# Designing a minibinder for polyhydroxyalkanoic acid synthase

The target is polyhydroxyalkanoic acid synthase from Sphingopyxis.

Target sequence: MPSVRIAHDLPRAEVRRRMAARADDLVKLIPGGLGRVEHRWEHEDRMDFVIHAMGHSIASTAMVEDAALVIDFDLPAGLGFVRPMIEGIIRQAGDKLLLEKR

Starting binder: PSRDLRDAIRFAREVARRVAEQGPPLAELGEAAIRALDAGTARAQREFLEILERYRDRLDERERPPYRFLRKLAREVLRMLEEEEEEERAA

Computed backbone of the complex, before any changes:
């Protein structure tokens, strides 16, 4: 399962707060309004989300750790060719989240 | 053009570029997709979908998922272009 690890030096509670504040903005990661996102907190440090786009569903998890935000995602078979592009989108979104000031 | 359409075209163009890197026959489709997206009209997208149909039976199992993804993306971009062109006629 592909994984993106984004380093941070924030307290875990601050990372959780930023994630909670931006959870409804996850749909903005989907270019051109081409899909939908559903999300929920499974645990205080784990958010599960599903991206529905173009007939595909991508199950993902974001895990808050002391020094990193770790995002796992499950690409459908045959879509490996867009993996680097998806990883880049995830990293850019995570960097914006973690570099943002309160 | 709306921000959603511009974003969709940009995304579609990047997907098409990656399809073009995979060698024939997918390379031809990726390049045709880029030309149609650069034209930016519903007509160009319809013509590209006709090109895609000609390749339907020329793909092996490994080539079908990228082909299907490119086709679905082309249909979504076409829908957006048709909506904008209709709105322009109604204005």
């Amino acid at each position: 399962m592909p994984s993106v690890r984004i380093a941070h030096d924030l307290p875990r509670a601050e990372v959780r707060r930023r994630m909670a504040a931006r959870a409804d903005d996850l749909v903005k990661l989907i270019p051109g309004g081409l899909g939908r996102v559903e999300h929920r907190w499974e645990h205080e440090d784990r958010m599960d989300f599903v991206i529905h786009a173009m007939g595909h569903s991508i199950a993902s998890t974001a895990m808050v750790e002391d020094a990193a935000l770790v995002i796992d995602f499950d690409l459908p078979a045959g879509l490996g060719f867009v993996r680097p592009m998806i990883e880049g989108i995830i990293r850019q979104a995570g960097d914006k989240l973690l570099l943002e000031k309160r | 053009p709306s921000r959603d359409l511009r974003d969709a075209i940009r995304f579609a163009r990047e997907v098409a570029r990656r399809v073009a890197e995979q060698g024939p026959p997918l390379a031809e489709l990726g390049e045709a997709a880029i030309r149609a997206l650069d034209a930016g009209t519903a007509r160009a997208q319809r013509e590209f979908l006709e090109i895609l149909e000609r390749y339907r039976d020329r793909l092996d199992e490994r080539e079908r998922p990228p082909y299907r993804f490119l086709r679905k993306l082309a249909r979504e971009v076409l829908r957006m272009l048709e909506e904008e062109e209709e709105e322009e006629r109604a204005a």

Every structure and binding outcome here is a computational prediction, not an experimental measurement.

## The edges along the target's loops

What does the binder mutation D7N do, given that Asp7 in helix 1 only grazes target Pro31 and Gly32? Predicted affinity is about the same, so the starting design remains the incumbent, the best so far and the basis for the next trial. Asn7 makes no lasting contact, and binder Phe69 loses target His56. The charge at position 7 seems to matter little.

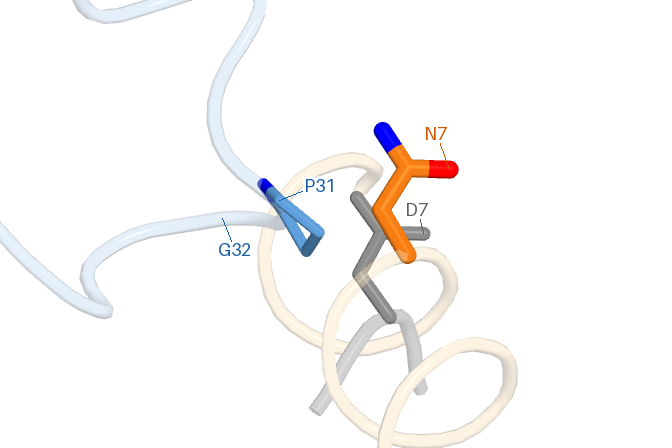
D7N near target Pro31 and Gly32, with the old side chain gray, the new one orange and target residues blue. These views use one predicted model apiece and draw its polar contacts as dashes; the discussion ignores those that don't recur across predictions.

Binder Glu76 in helix 4 rests against target Leu34, so what follows from reversing its charge with E76R? Predicted affinity is much higher, and this variant becomes the incumbent. Arg76 rests against the same leucine, so the contacts do not explain the gain. Arginine may suit the local electrostatics better while still offering a hydrocarbon stem for packing.

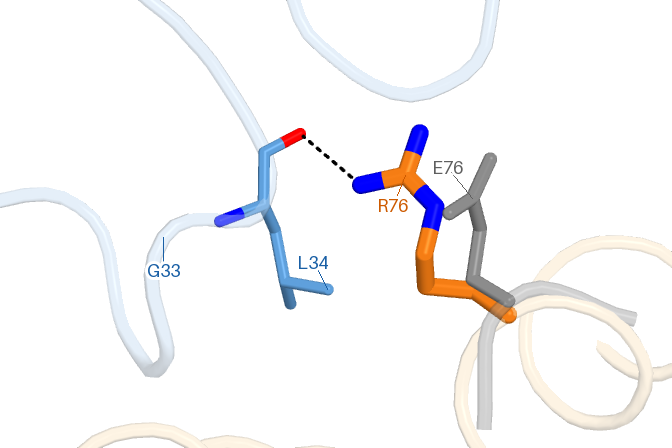
E76R beside target Gly33 and Leu34.

How do R3E, R68D, K72R and E84D fare together, when among the old residues only Lys72 brushes the target, at Met54 and His56? They give higher predicted affinity, and all four are carried forward. Arg72 settles against target Met54 and Gly55, binder Arg18 gains target Phe81, and binder Asp7 eases off target Pro31. Arginine's longer reach may help at position 72, though this trial does not isolate it.

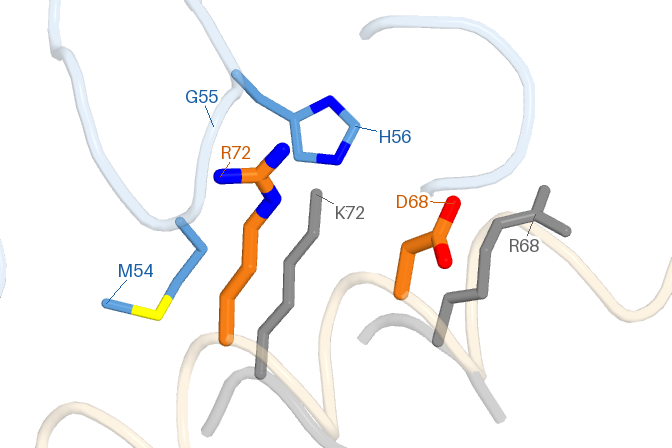
K72R and R68D with target Met54, Gly55 and His56.

What about D7G, Q22E and R72K, where Asp7 grazes target Pro31 and Gly32, Gln22 grazes target Phe81, and Arg72 lies against target Met54 and Gly55? Predicted affinity is lower. Gly7 remains marginal, Glu22 has no stable contact, and Lys72 only brushes target Met54 and His56. Binder Arg18 also loses target Phe81. This fits a preference for Arg72, but the other mutations could contribute.

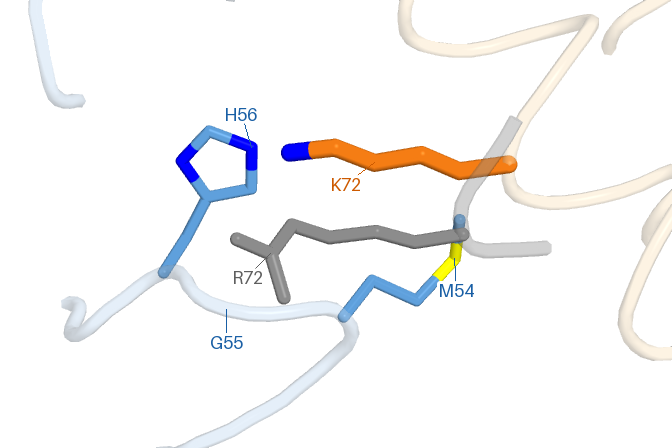
R72K beside target Met54, Gly55 and His56.

## The binder's surface beyond the interface

Does E87R matter, when Glu87 in helix 4 has no lasting contact with the target? Predicted affinity is essentially unchanged, and the mutation is not kept. Arg87 finds no partner either, which probably explains why.

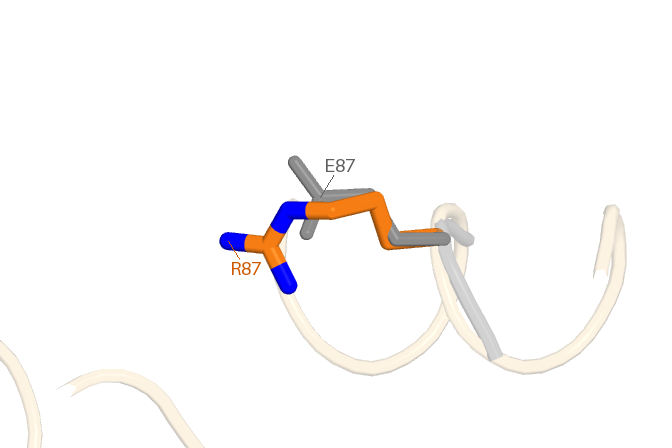
E87R, with no target residue close enough to draw.

And E28R, at a helix 2 glutamate that likewise does not engage the target? The incumbent stays, as predicted affinity is similar. Arg28 also makes no stable contact, so its charge appears unimportant.

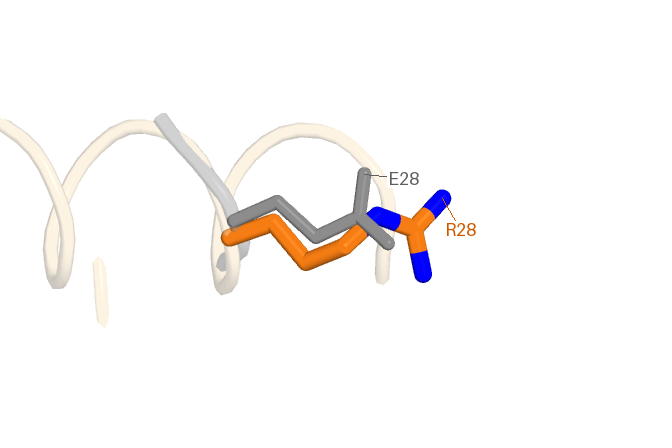
E28R, with no target residue within drawing range.

## The hydrophobic patch around target Phe81 and Met85

Binder Phe11 contacts target Pro31, Leu34, Met85 and Ile89, while binder Arg18 lies along target Phe81, Pro84 and Met85. Binder Pro66 meets target Phe81, and binder Arg76 meets target Leu34. What comes of F11M, R18W, P66Y and R76W? Predicted affinity is far lower, and no reliable bound arrangement emerges. The added rings may crowd the interface, but no single mutation can be blamed.

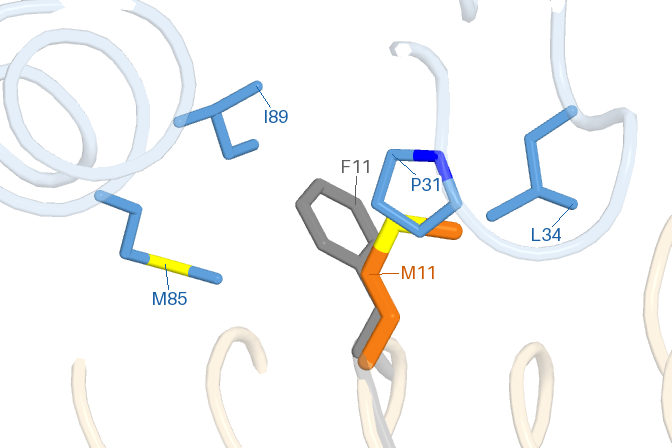
F11M overlaid on the incumbent's pose, with target Pro31, Leu34, Met85 and Ile89.

How does R18M fare alone, replacing the arginine that lies along target Phe81, Pro84 and Met85? The result is lower predicted affinity. Met18 keeps target Phe81 and Met85 but trades Pro84 for Val82, and binder Leu73 loses target Leu34. Hydrophobicity alone seems insufficient here, and arginine's length or charged tip may help seat the helix.

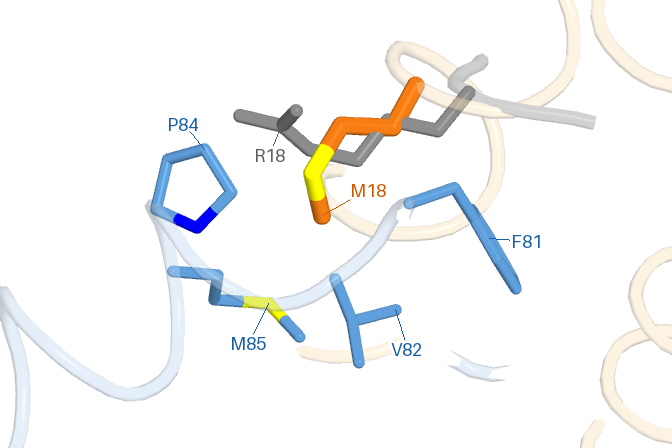
R18M among target Phe81, Val82, Pro84 and Met85.

What happens with D4G, F11Y and V15A, when Asp4 touches target Gly32, Phe11 sits among target Pro31, Leu34, Met85 and Ile89, and Val15 meets target Phe81 and Met85? Predicted affinity is much lower. Gly4 and Ala15 scarcely reach their partners, and Tyr11 retains only target Pro31 and Ile89. Binder Arg18 loses target Met85, while binder Phe69 swaps target His56 for Val82. Smaller side chains probably leave gaps, and a hydroxyl may be costly in such nonpolar surroundings.

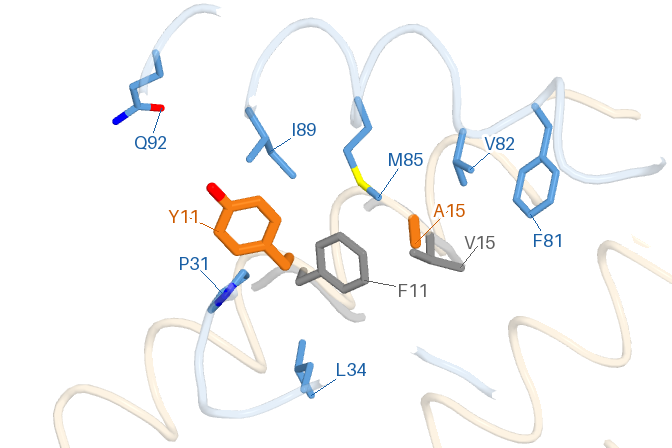
F11Y and V15A with target Pro31, Leu34, Phe81, Met85 and Ile89.

Binder Phe69 nestles among target Met54, His56, Leu79 and Phe81. With Phe11 in the site just described and Arg76 on target Leu34, what do F11Y, F69V and R76Y do? They leave predicted affinity far lower. Tyr11 adds target Met54, and Tyr76 hydrogen-bonds to the backbone of target Gly32 and Gly33. However, Val69 only skims its site, and binder Asp4 and Ala8 lose their packing. Removing the ring at position 69 plausibly costs more than the new contacts repay.

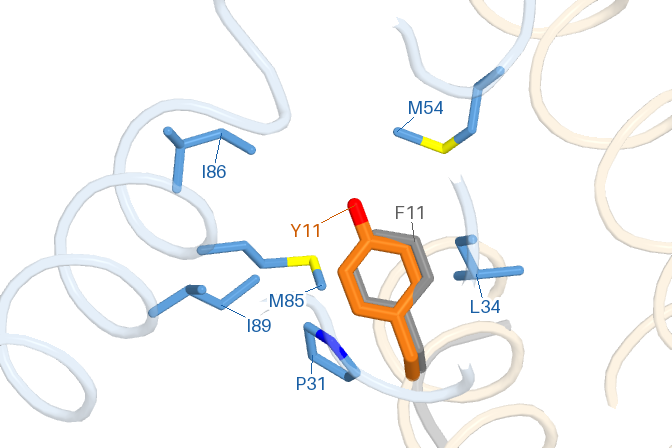
F11Y among target Pro31, Leu34, Met54, Met85 and Ile89.

Binder Gln22 lightly touches target Phe81, so what does Q22R bring? Predicted affinity is much lower. The binder adopts a different pose, with Arg22 lying against target Gly32 and hydrogen-bonding to its backbone. Arginine may be poorly accommodated in the original arrangement, and the new bond does not appear to compensate.

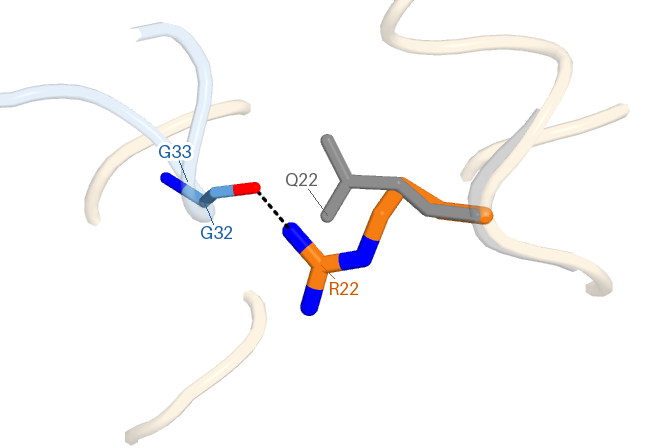
Q22R near target Gly32 and Gly33, with the old binder overlaid on the new pose.

What of R18I, P65Y, P66M and F69W, where Arg18, Pro66 and Phe69 all contact target Phe81, and Pro65 rests on target Gly78? This variant has far lower predicted affinity and cannot be placed on the target with confidence. Replacing both prolines may reshape the start of helix 4, and tryptophan may overfill the Phe69 site.

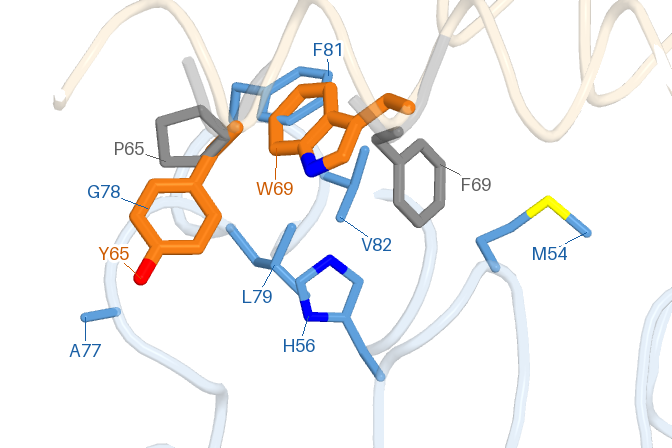
F69W and P65Y overlaid on the incumbent's pose, with target Met54, His56, Gly78, Leu79 and Phe81.

## Helix 4 and the face it shares with helix 1

How do L81F, E87R and E88R fare, when binder Leu81, Glu87 and Glu88 all lack stable target contacts? Predicted affinity is higher, and all three join the incumbent. The new side chains do not engage the target either. Elsewhere, binder Asp7, Phe11 and Met80 gain target Pro31, Met54 and Gly33 respectively, while binder Val15 loses target Phe81. The effect seems indirect, perhaps through helix packing or overall charge. E87R alone changed little earlier, which points toward the other mutations or the combination.

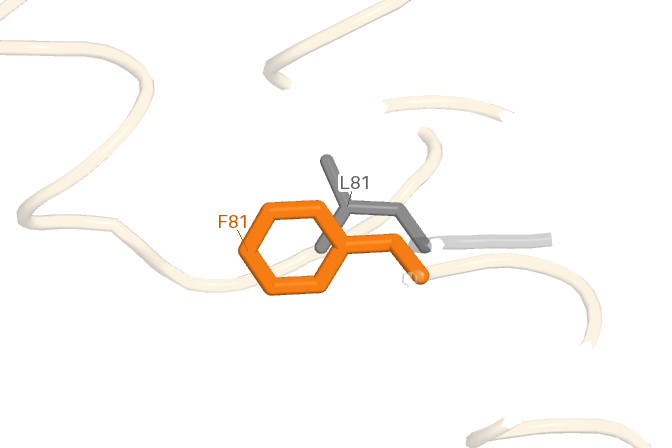
Binder mutation L81F, with no target residue near enough to show.

What follows from D4L, F11M, P65N and P66M, when Asp4, Pro65 and Pro66 touch target Gly32, Gly78 and Phe81 respectively, and Phe11 spans target Pro31, Leu34, Met54, Met85 and Ile89? Predicted affinity is much lower. Leu4, Asn65 and Met66 keep the old partners, but Met11 loses target Met54 and Ile89, and binder Met80 leaves target Gly33 and Leu34. A flexible methionine may fill the site less well than a broad ring, and losing the rigid prolines could add to the cost.

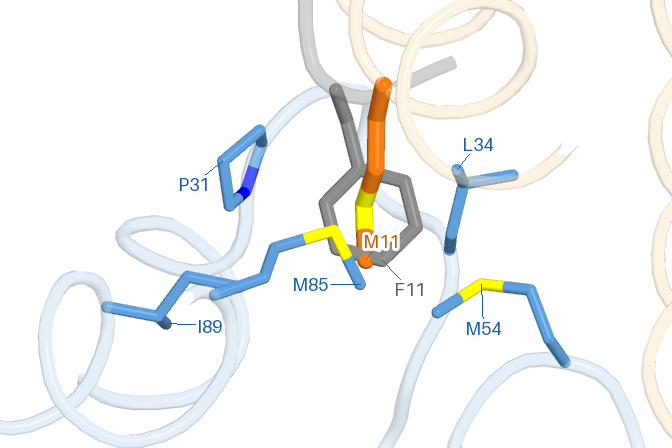
F11M among target Pro31, Leu34, Met54, Met85 and Ile89.

And A8F, F11M, R18E and P65G, with Ala8 on target Leu34, Phe11 in that same site, Arg18 on target Pro84 and Met85, and Pro65 on target Gly78? Far lower predicted affinity results. Phe8 reaches target Pro31, Gly32 and Met54, and binder Arg72 hydrogen-bonds to target His56. Yet Met11 holds only target Pro31 and Met85, Glu18 and Gly65 make just glancing contact, and binder Leu73 loses target Leu34. The lost packing probably outweighs the gains.

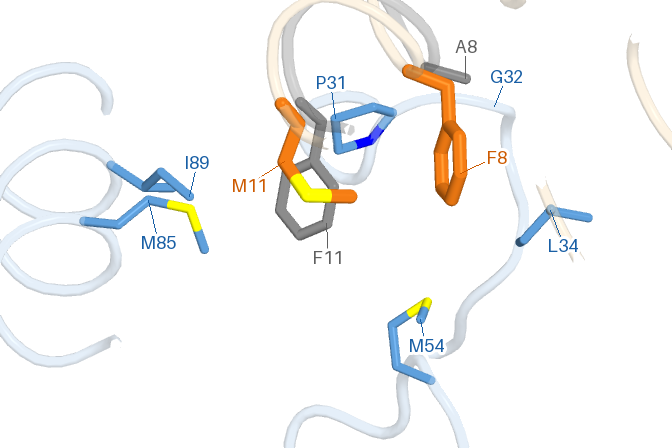
F11M and A8F with target Pro31, Gly32, Leu34, Met54, Met85 and Ile89.

What do D7P, L52A and P66A do, given that Asp7 touches target Pro31, Pro66 touches target Phe81, and Leu52 in helix 3 has no target partner? Predicted affinity is lower. Ala66 keeps its partner, but Pro7 only grazes target Pro31. Target Gly32 trades binder Asp4 for Met80, and binder Phe11 loses target Met54. Proline may distort helix 1, and trimming Leu52 may loosen the fold.

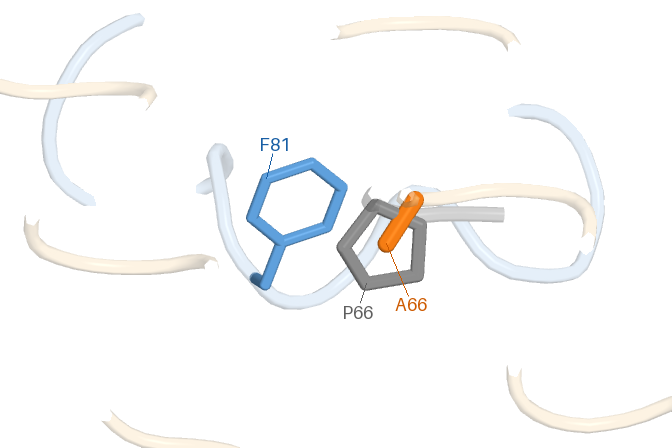
P66A beside target Phe81.

How do V15S, P66F and R72W fare, when the old residues lean on target Met85, Phe81 and Met54 respectively? Predicted affinity is far lower, with no dependable pose from which to read contacts. A polar serine may suit the nonpolar patch poorly, and the large rings may not fit.

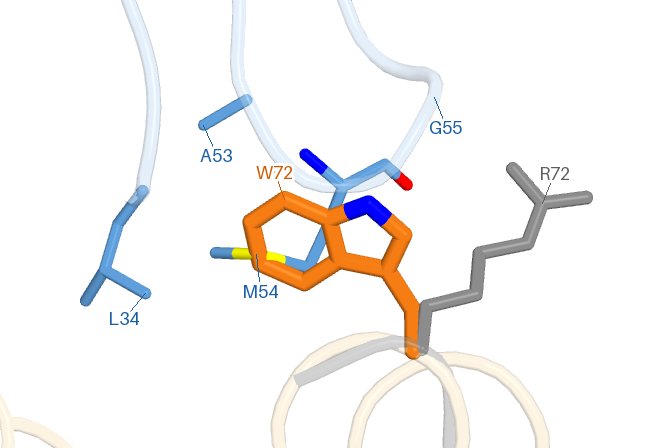
R72W overlaid on the incumbent's pose, with target Leu34, Ala53, Met54 and Gly55.

## The whole interface

The best design carries R3E, R68D, K72R, E76R, L81F, E84D, E87R and E88R. Its predicted affinity is much higher than the starting binder's, and its interface is modelled with confidence.

Final binder: PSEDLRDAIRFAREVARRVAEQGPPLAELGEAAIRALDAGTARAQREFLEILERYRDRLDERERPPYDFLRRLARRVLRMFEEDEERRRAA

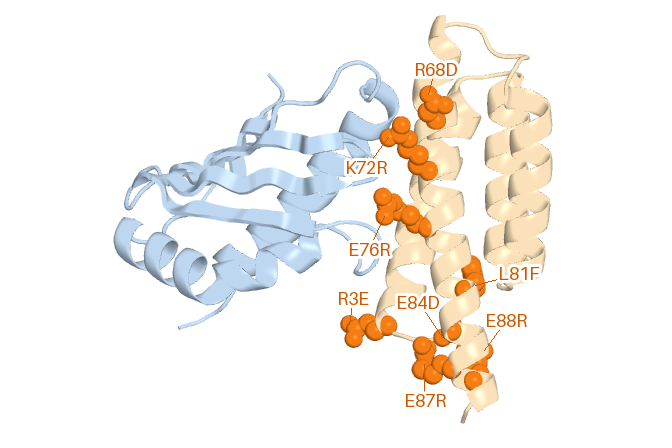
The final complex, with the target pale blue, the binder pale orange and side chains that differ from the start as orange spheres.

The predictions favor a binder that covers this largely nonpolar site with helices 1 and 4. Binder Phe11 fills the space among target Pro31, Leu34, Met54, Met85 and Ile89, while binder Phe69 meets target Met54, His56, Leu79 and Phe81. Compact binder residues Ala8, Val15, Pro65 and Pro66 complete the fit, although the evidence for all these positions comes from combined mutations.

At the edges, the predictions favor arginine at binder positions 18 and 76, each supported by a single mutation, and more tentatively at 72. They disfavor arginine at 22, along with combinations that replace either phenylalanine, remove the prolines or crowd the interface with large rings.